User: The target is a cold-shock protein from Neisseria.

Target sequence: MRYYGTITRWNSKRGFGAATIEDTGQEIFLALAAFTTLTRLPAEGQHISFNITEGRRGRKEAENVCFTLDCADCFDVLVPPPKNPSPANRPSSA

Starting nanobody, numbered sequentially: DVQLQASGGGSVQAGGSLRLSCVASQNIDDDYLLGWYRQVPGSQRERVALIYGEYTDLAGSVEGRFTISRDNAKNSIYLQMNNLKPEDSAVYYCRALGNGDYWGQGTQVTVSS

Computed backbone of the complex, before any changes:
């Protein structure tokens, strides 16, 4: 089942935090490795979608996490010029 | 802008080891997410390892065999690859994600049986 929420806490030194589900306010543990594609660093206030799984010690945690702004078919920001002149060479999608 | 130079690839027999290095052109502090990715022709690029501050993560397929580390004094990140298998053959790319998203040009790893 897919959930939508917001990153409400993020510890940049340790690479984890919490997502809060929009409809319920339930907090879910969020680790950096749970993001399937990292286009930006996680930060408080960002909108994400995710599944919930049972992690170690039985704690519920997010998995298959995506930033909702990264929907390639959903946002104008992903219909850019043929190549972004950014400093990074991107051999394939991240 | 950060430029990344990956090196250390090569050919090795199965069971062997290689150490990949990636040197950044400027200071890459703990605010950067650093990682190694790999890609085989005809396949999607896959994430191999991440390091971010004190956080590290390795893909399940390489856990226990690979180690990611960093040396802030040398602006470098490393991937130690032990017990290499033919399925580890790929072009390996380093990445630095922070105020920008920067990729190295890749280094080829070839593991023969």
């Amino acid at each position: 089942m897919r959930y939508y929420g917001t990153i409400t806490r993020w510890n940049s030194k340790r690479g984890f935090g919490a997502a809060t589900i929009e409809d319920t306010g339930q907090e879910i543990f969020l680790a950096l490795a749970a993001f399937t594609t990292l286009t930006r660093l996680p930060a408080e206030g960002q909108h994400i979608s995710f599944n919930i799984t049972e992690g170690r010690r039985g704690r519920k945690e997010a998995e298959n996490v995506c930033f909702t702004l990264d929907c390639a078919d959903c946002f104008d920001v992903l219909v850019p010029p043929p190549k972004n002149p950014s400093p990074a060479n991107r051999p394939s999608s991240a | 802008d950060v430029q990344l130079q990956a090196s250390g690839g090569g050919s090795v027999q199965a069971g062997g080891s290689l150490r990949l290095s990636c040197v950044a052109s400027q200071n890459i502090d703990d605010d950067y997410l650093l990682g190694w990715y790999r890609q085989v022709p005809g396949s999607q690029r896959e994430r191999v390892a991440l390091i971010y501050g004190e956080y590290t993560d390795l893909a399940g397929s390489v856990e226990g065999r690979f180690t990611i580390s960093r040396d802030n004094a040398k602006n470098s990140i490393y991937l130690q690859m032990n017990n290499l298998k033919p399925e580890d053959s790929a072009v390996y790319y380093c990445r630095a994600l922070g105020n920008g998203d920067y990729w190295g040009q890749g280094t080829q790893v070839t593991v023969s049986s």

Expert: All structures and binding changes here are computational predictions, not experimental observations.

User: Is the first step, Gly53Asn in the binder's CDR2, beneficial, detrimental or neutral?

Expert: Neutral, by prediction. Glycine only grazes the target's Lys13. Asparagine rests against it and hydrogen-bonds to the backbone of neighboring Ser12, but the pose shifts and no net gain appears. The starting design stays.

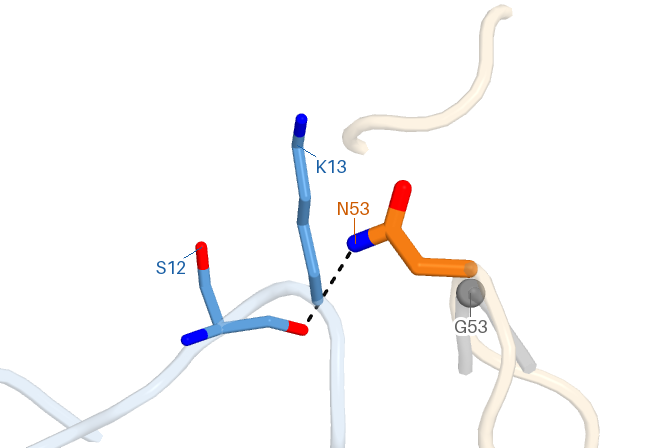
Gly53Asn beside Ser12 and Lys13, with the old side chain gray, the new one orange and target residues blue. Here and below, any dashes link polar atoms that lie close in one sampled model; a bond that most other predictions lack is treated as absent in the text.

User: Is Asp57His, also in CDR2, affinity-enhancing, affinity-reducing or neutral?

Expert: Affinity-enhancing in the model, giving the best design so far. Both side chains lie against the target's helical Ala33, and the pose moves. A mostly uncharged ring may suit that small nonpolar neighbor better than a carboxylate does.

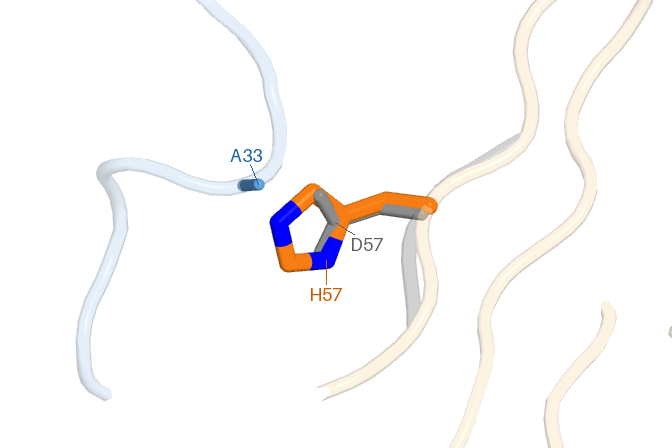
Asp57His next to the target's Ala33.

User: Together, do Tyr55Gly in CDR2 and Arg95Gly in CDR3 have a positive, negative or null effect?

Expert: Strongly negative, as predicted, and both are dropped. Tyr55 covers the target's Arg14, Gly15 and Leu32 and hydrogen-bonds to its Ala33 backbone, while Arg95 bonds to its Leu38 backbone. With both side chains gone, no reliable binding pose emerges, and the blame cannot be divided.

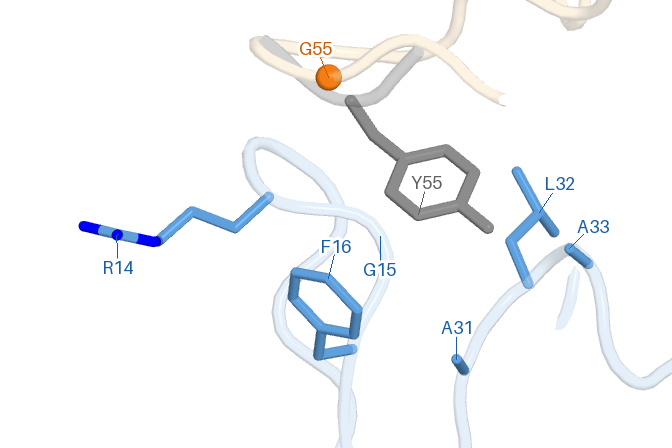
Tyr55Gly, overlaid on the earlier pose, with the target's Arg14, Gly15, Phe16, Ala31, Leu32 and Ala33.

User: How would you tag Gly98Lys in CDR3: better, worse or tie?

Expert: Better, according to the prediction, so it joins His57 in the best design so far. Glycine and lysine both just brush the target's Leu41. The pose shifts, but the contacts do not explain the gain.

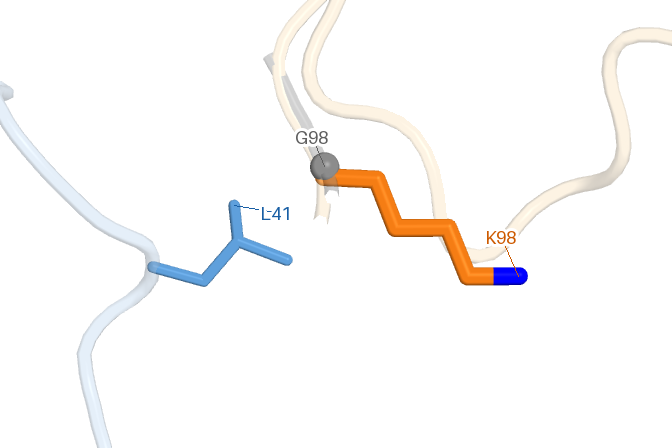
Gly98Lys near the target's Leu41, with the old binder overlaid on the new pose.

User: On this background, would Gly53Asn bind less well than the best design so far?

Expert: No, it is expected to bind about as well, and is not kept. Asparagine again adds a bond to the target's Ser12 backbone and lies against Ser12 and Lys13. Meanwhile the binder's Leu97 loses contact with the target's Leu41, which may offset that.

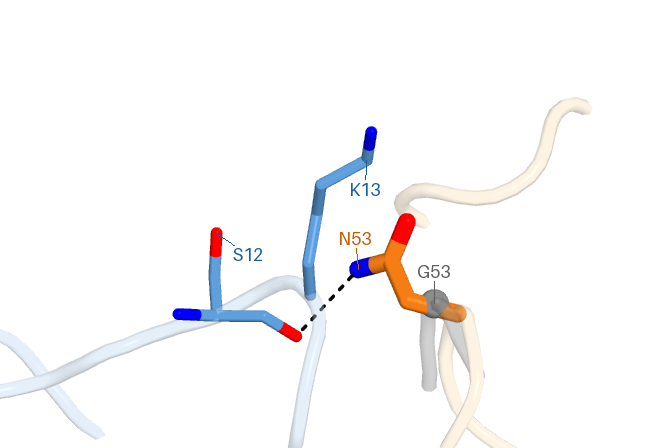
Gly53Asn with the target's Ser12 and Lys13.

User: How does Arg95Glu compare with the best design so far?

Expert: It probably underperforms in the model, so arginine stays. The hydrogen bond to the target's Leu38 backbone disappears, glutamate scarcely reaches that residue, and the pose moves. Arginine can donate a hydrogen bond to a backbone carbonyl, which a carboxylate cannot.

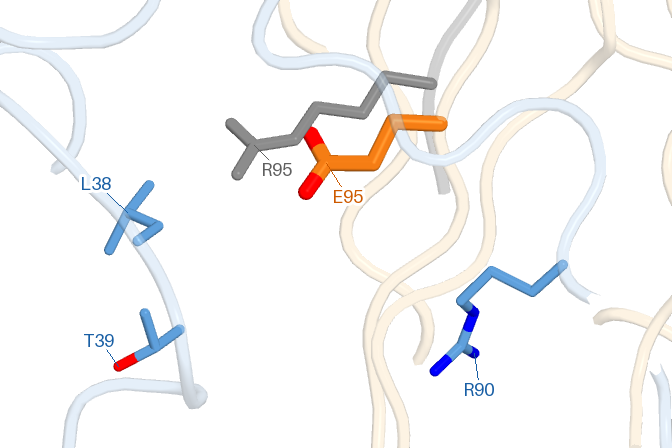
Arg95Glu with the target's Leu38, Thr39 and Arg90.

User: Which label fits Leu97Phe in CDR3: beneficial, detrimental or neutral?

Expert: Detrimental, by a large predicted margin, and leucine stays. It nestles against the target loop from Leu38 through Leu41. Phenylalanine keeps Thr39, Arg40 and Leu41 but loses Leu38, which the binder's Leu50 picks up in a shifted pose. The larger, flat ring may fit this loop poorly.

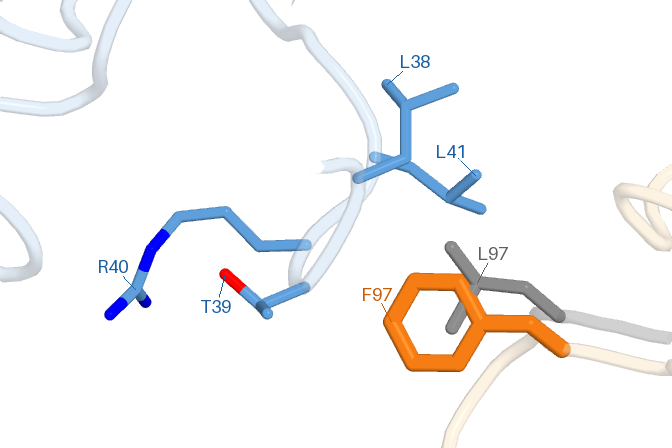
Leu97Phe against the target's Leu38, Thr39, Arg40 and Leu41.

User: Would you classify His57Leu as affinity-enhancing, affinity-reducing or neutral?

Expert: Sharply affinity-reducing in the prediction, so histidine remains. Leucine still touches the target's Ala33, but the binder's Tyr55 loses its bond to that residue's backbone. The binder's Leu33 and Leu50 also part from the target's Leu38 and Leu32, respectively. Histidine's shape or polarity may support the surrounding contacts in a way that hydrophobicity alone does not.

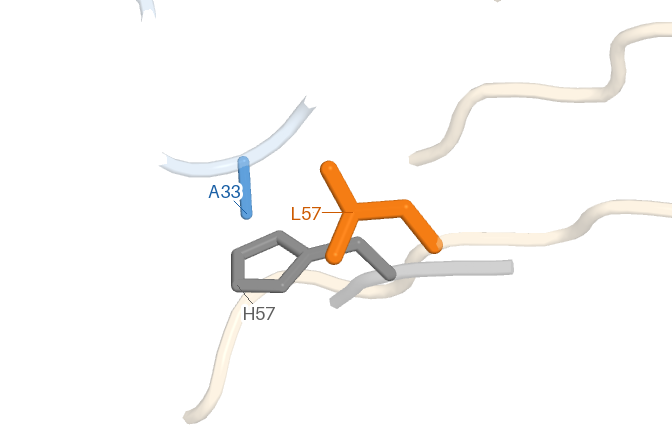
His57Leu next to the target's Ala33.

User: Is the effect of Tyr52Ser in CDR2 positive, negative or null?

Expert: Null, as computed, and tyrosine is retained. Its ring lies against the target's Ser12, Gly15, Leu32 and Leu41, whereas serine only skims Ser12, Lys13 and Leu32. The contacts do not explain why losing so much packing is tolerated.

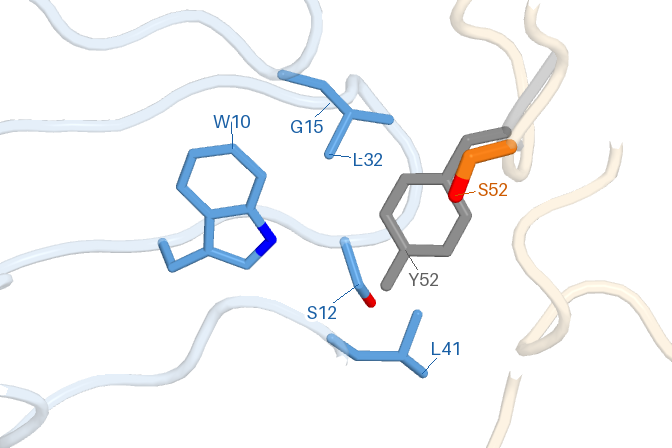
Tyr52Ser with the target's Trp10, Ser12, Gly15, Leu32 and Leu41.

User: Better, worse or tie for Arg95Met?

Expert: Worse, by prediction, and it is discarded. Methionine loses the bond to the target's Leu38 backbone and finds no lasting contact. The pose shifts, and the binder's Leu50 leaves the target's Leu32. Since neither glutamate nor a long neutral chain replaces arginine, its hydrogen-bonding tip probably matters.

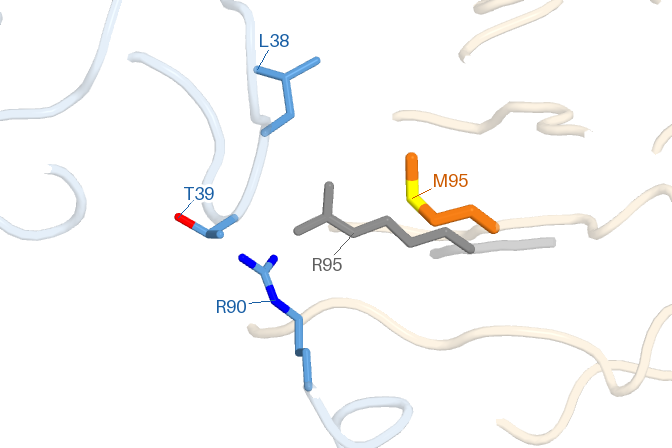
Arg95Met with the target's Leu38, Thr39 and Arg90.

User: Would Leu50Asn in CDR2 bind less well than the best design so far?

Expert: Yes, it is predicted to bind far less well, so leucine stays. Leu50 makes a hydrophobic contact with the target's helical Leu32, and with asparagine the model cannot place the binder confidently. A polar amide is probably a poor partner for this greasy surface.

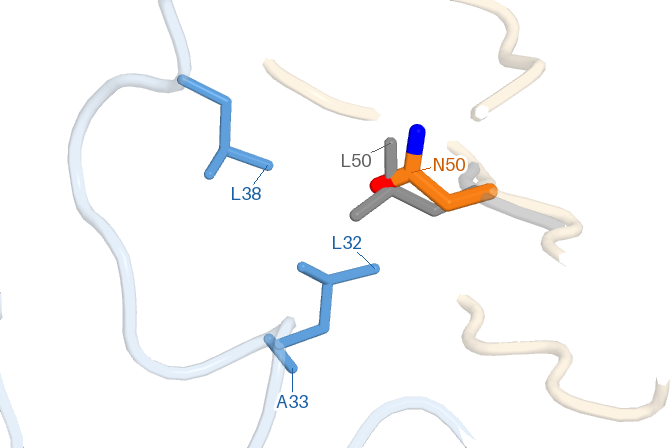
Leu50Asn with the target's Leu32, Ala33 and Leu38.

User: How does pairing Leu34Lys in CDR1 with Gly53Asn affect the binder?

Expert: The pair probably outperforms the best design so far, the model suggests, and both substitutions carry forward. Asn53 again bonds to the target's Ser12 backbone and rests on Lys13, while the binder's Leu97 loses the target's Leu38. Neither residue at position 34 touches the target consistently. Gly53Asn alone ties on this background, which points to an indirect contribution from Lys34, possibly one that needs Asn53.

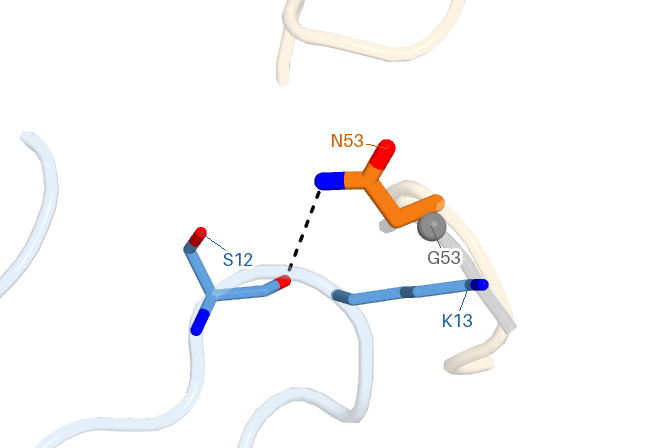
Gly53Asn beside the target's Ser12 and Lys13.

User: Is Tyr55Arg beneficial, detrimental or neutral?

Expert: Heavily detrimental in the prediction, and tyrosine stays. Arginine touches the target's Arg14 and bonds to its backbone, but gives up Gly15, Leu32 and Ala33, including the Ala33 hydrogen bond. The pose shifts, breaking the backbone bond between the binder's Glu54 and the target's Lys13. Lost packing and a positive charge close to Arg14 probably both hurt.

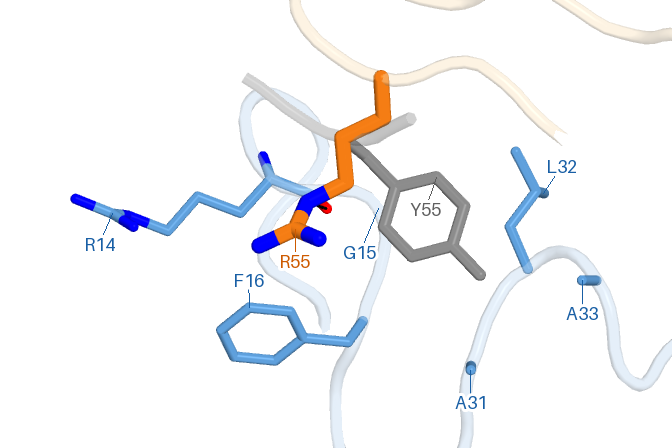
Tyr55Arg with the target's Arg14, Gly15, Phe16, Ala31, Leu32 and Ala33.

User: Does Leu33Phe in CDR1 enhance affinity, reduce it or leave it unchanged?

Expert: It enhances predicted affinity and becomes the best design so far. Phenylalanine keeps the target's Leu32 and Leu38 while giving up Leu41. The binder's Leu50 now meets the target's Ala33, and its Leu97 regains Leu38, so the ring may help the hydrophobic cluster settle.

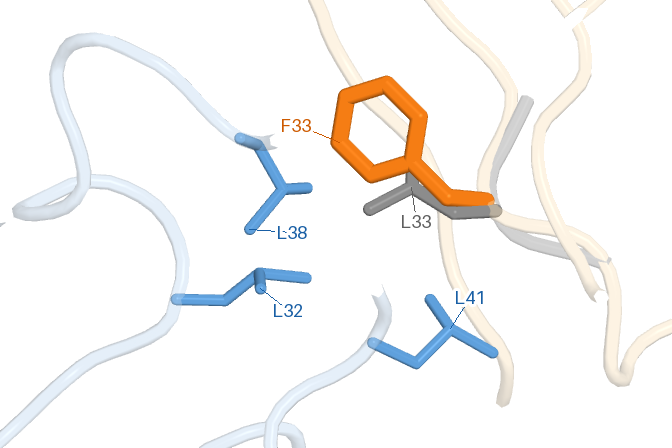
Leu33Phe among the target's Leu32, Leu38 and Leu41.

User: Positive, negative or null for Leu58Tyr in CDR2?

Expert: Null in the model, and it is not adopted. Neither side chain makes sustained contact with the target, which probably explains the indifference.

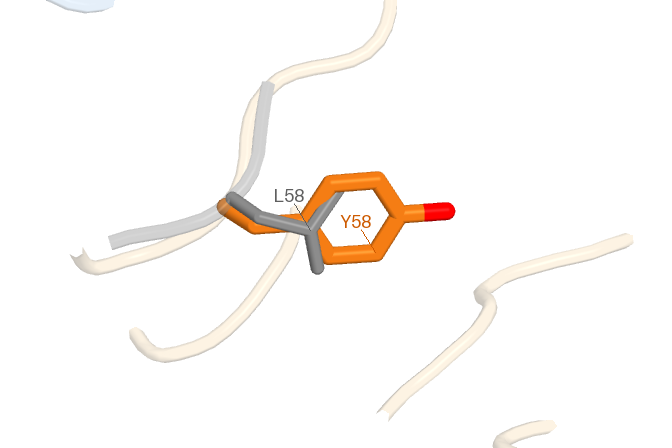
Leu58Tyr, with no target residue close enough to draw.

User: Which tag suits Tyr52Ala combined with Tyr55Ala: better, worse or tie?

Expert: Worse, by a wide computed margin, so both tyrosines stay. Tyr52 covers the target's Ser12, Leu32 and Leu41, while Tyr55 spans Arg14, Gly15 and Ala31 through Ala33 and makes its backbone bond. Without them, no dependable pose is found. The earlier single substitutions suggest Tyr55 is the greater loss, but this step cannot separate the two.

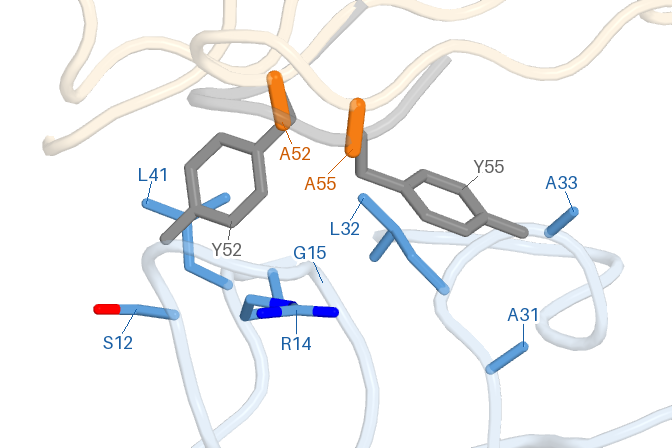
Tyr52Ala and Tyr55Ala, overlaid on the earlier pose, with the target's Ser12, Arg14, Gly15, Ala31, Leu32, Ala33 and Leu41.

User: Would Tyr52Leu bind less well than the best design so far?

Expert: Yes, it is expected to bind less well, and is left out. Leucine keeps the target's Leu32 but loses Ser12 and Leu41 as the pose moves. Serine is tolerated here on an earlier background, so lost bulk is an incomplete explanation. Leucine's branched shape or the changed neighbors may matter.

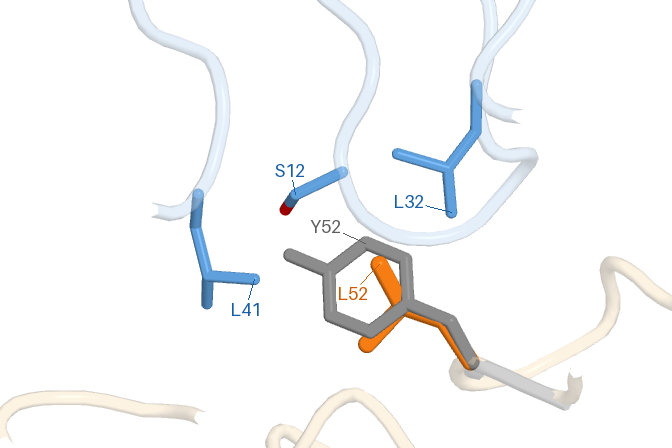
Tyr52Leu with the target's Ser12, Leu32 and Leu41, the old binder overlaid on the new pose.

User: Which design is best overall, and what does this target want?

Expert: The best carries Leu33Phe, Leu34Lys, Gly53Asn, Asp57His and Gly98Lys. It is predicted to bind far better than the start, with a confidently modelled interface.

Final sequence: DVQLQASGGGSVQAGGSLRLSCVASQNIDDDYFKGWYRQVPGSQRERVALIYNEYTHLAGSVEGRFTISRDNAKNSIYLQMNNLKPEDSAVYYCRALKNGDYWGQGTQVTVSS

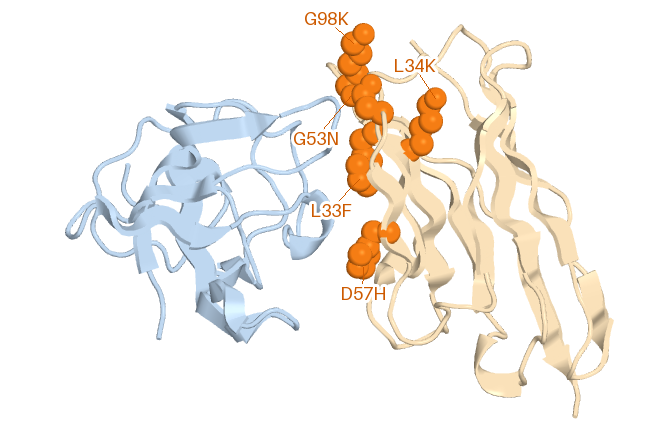
The final complex, target pale blue and binder pale orange, with side chains that differ from the start as orange spheres.

The predictions favor hydrophobic cover for the target's Leu32, Ala33 and Leu38 to Leu41 loop, supplied by the binder's Phe33, Leu50 and Leu97. Shape appears to matter, since phenylalanine helps at 33 but hurts at 97.

They also favor hydrogen bonds to the target's backbone. Tyr55 combines one to Ala33 with broad aromatic packing, and Arg95 reaches Leu38. Framework Arg47 bonds to Ala33 and Phe35, and Glu54 to Lys13, though neither binder position is varied. Asn53 adds a bond to Ser12 without a gain on its own.

Histidine is preferred at binder position 57, and tyrosine or, on an earlier background, serine at 52. Lys98 and probably Lys34 help for reasons the contacts leave open. The predictions argue against a polar amide at 50, leucine at 52 or 57, glutamate or methionine at 95, and trading Tyr55 for a positive charge beside the target's Arg14.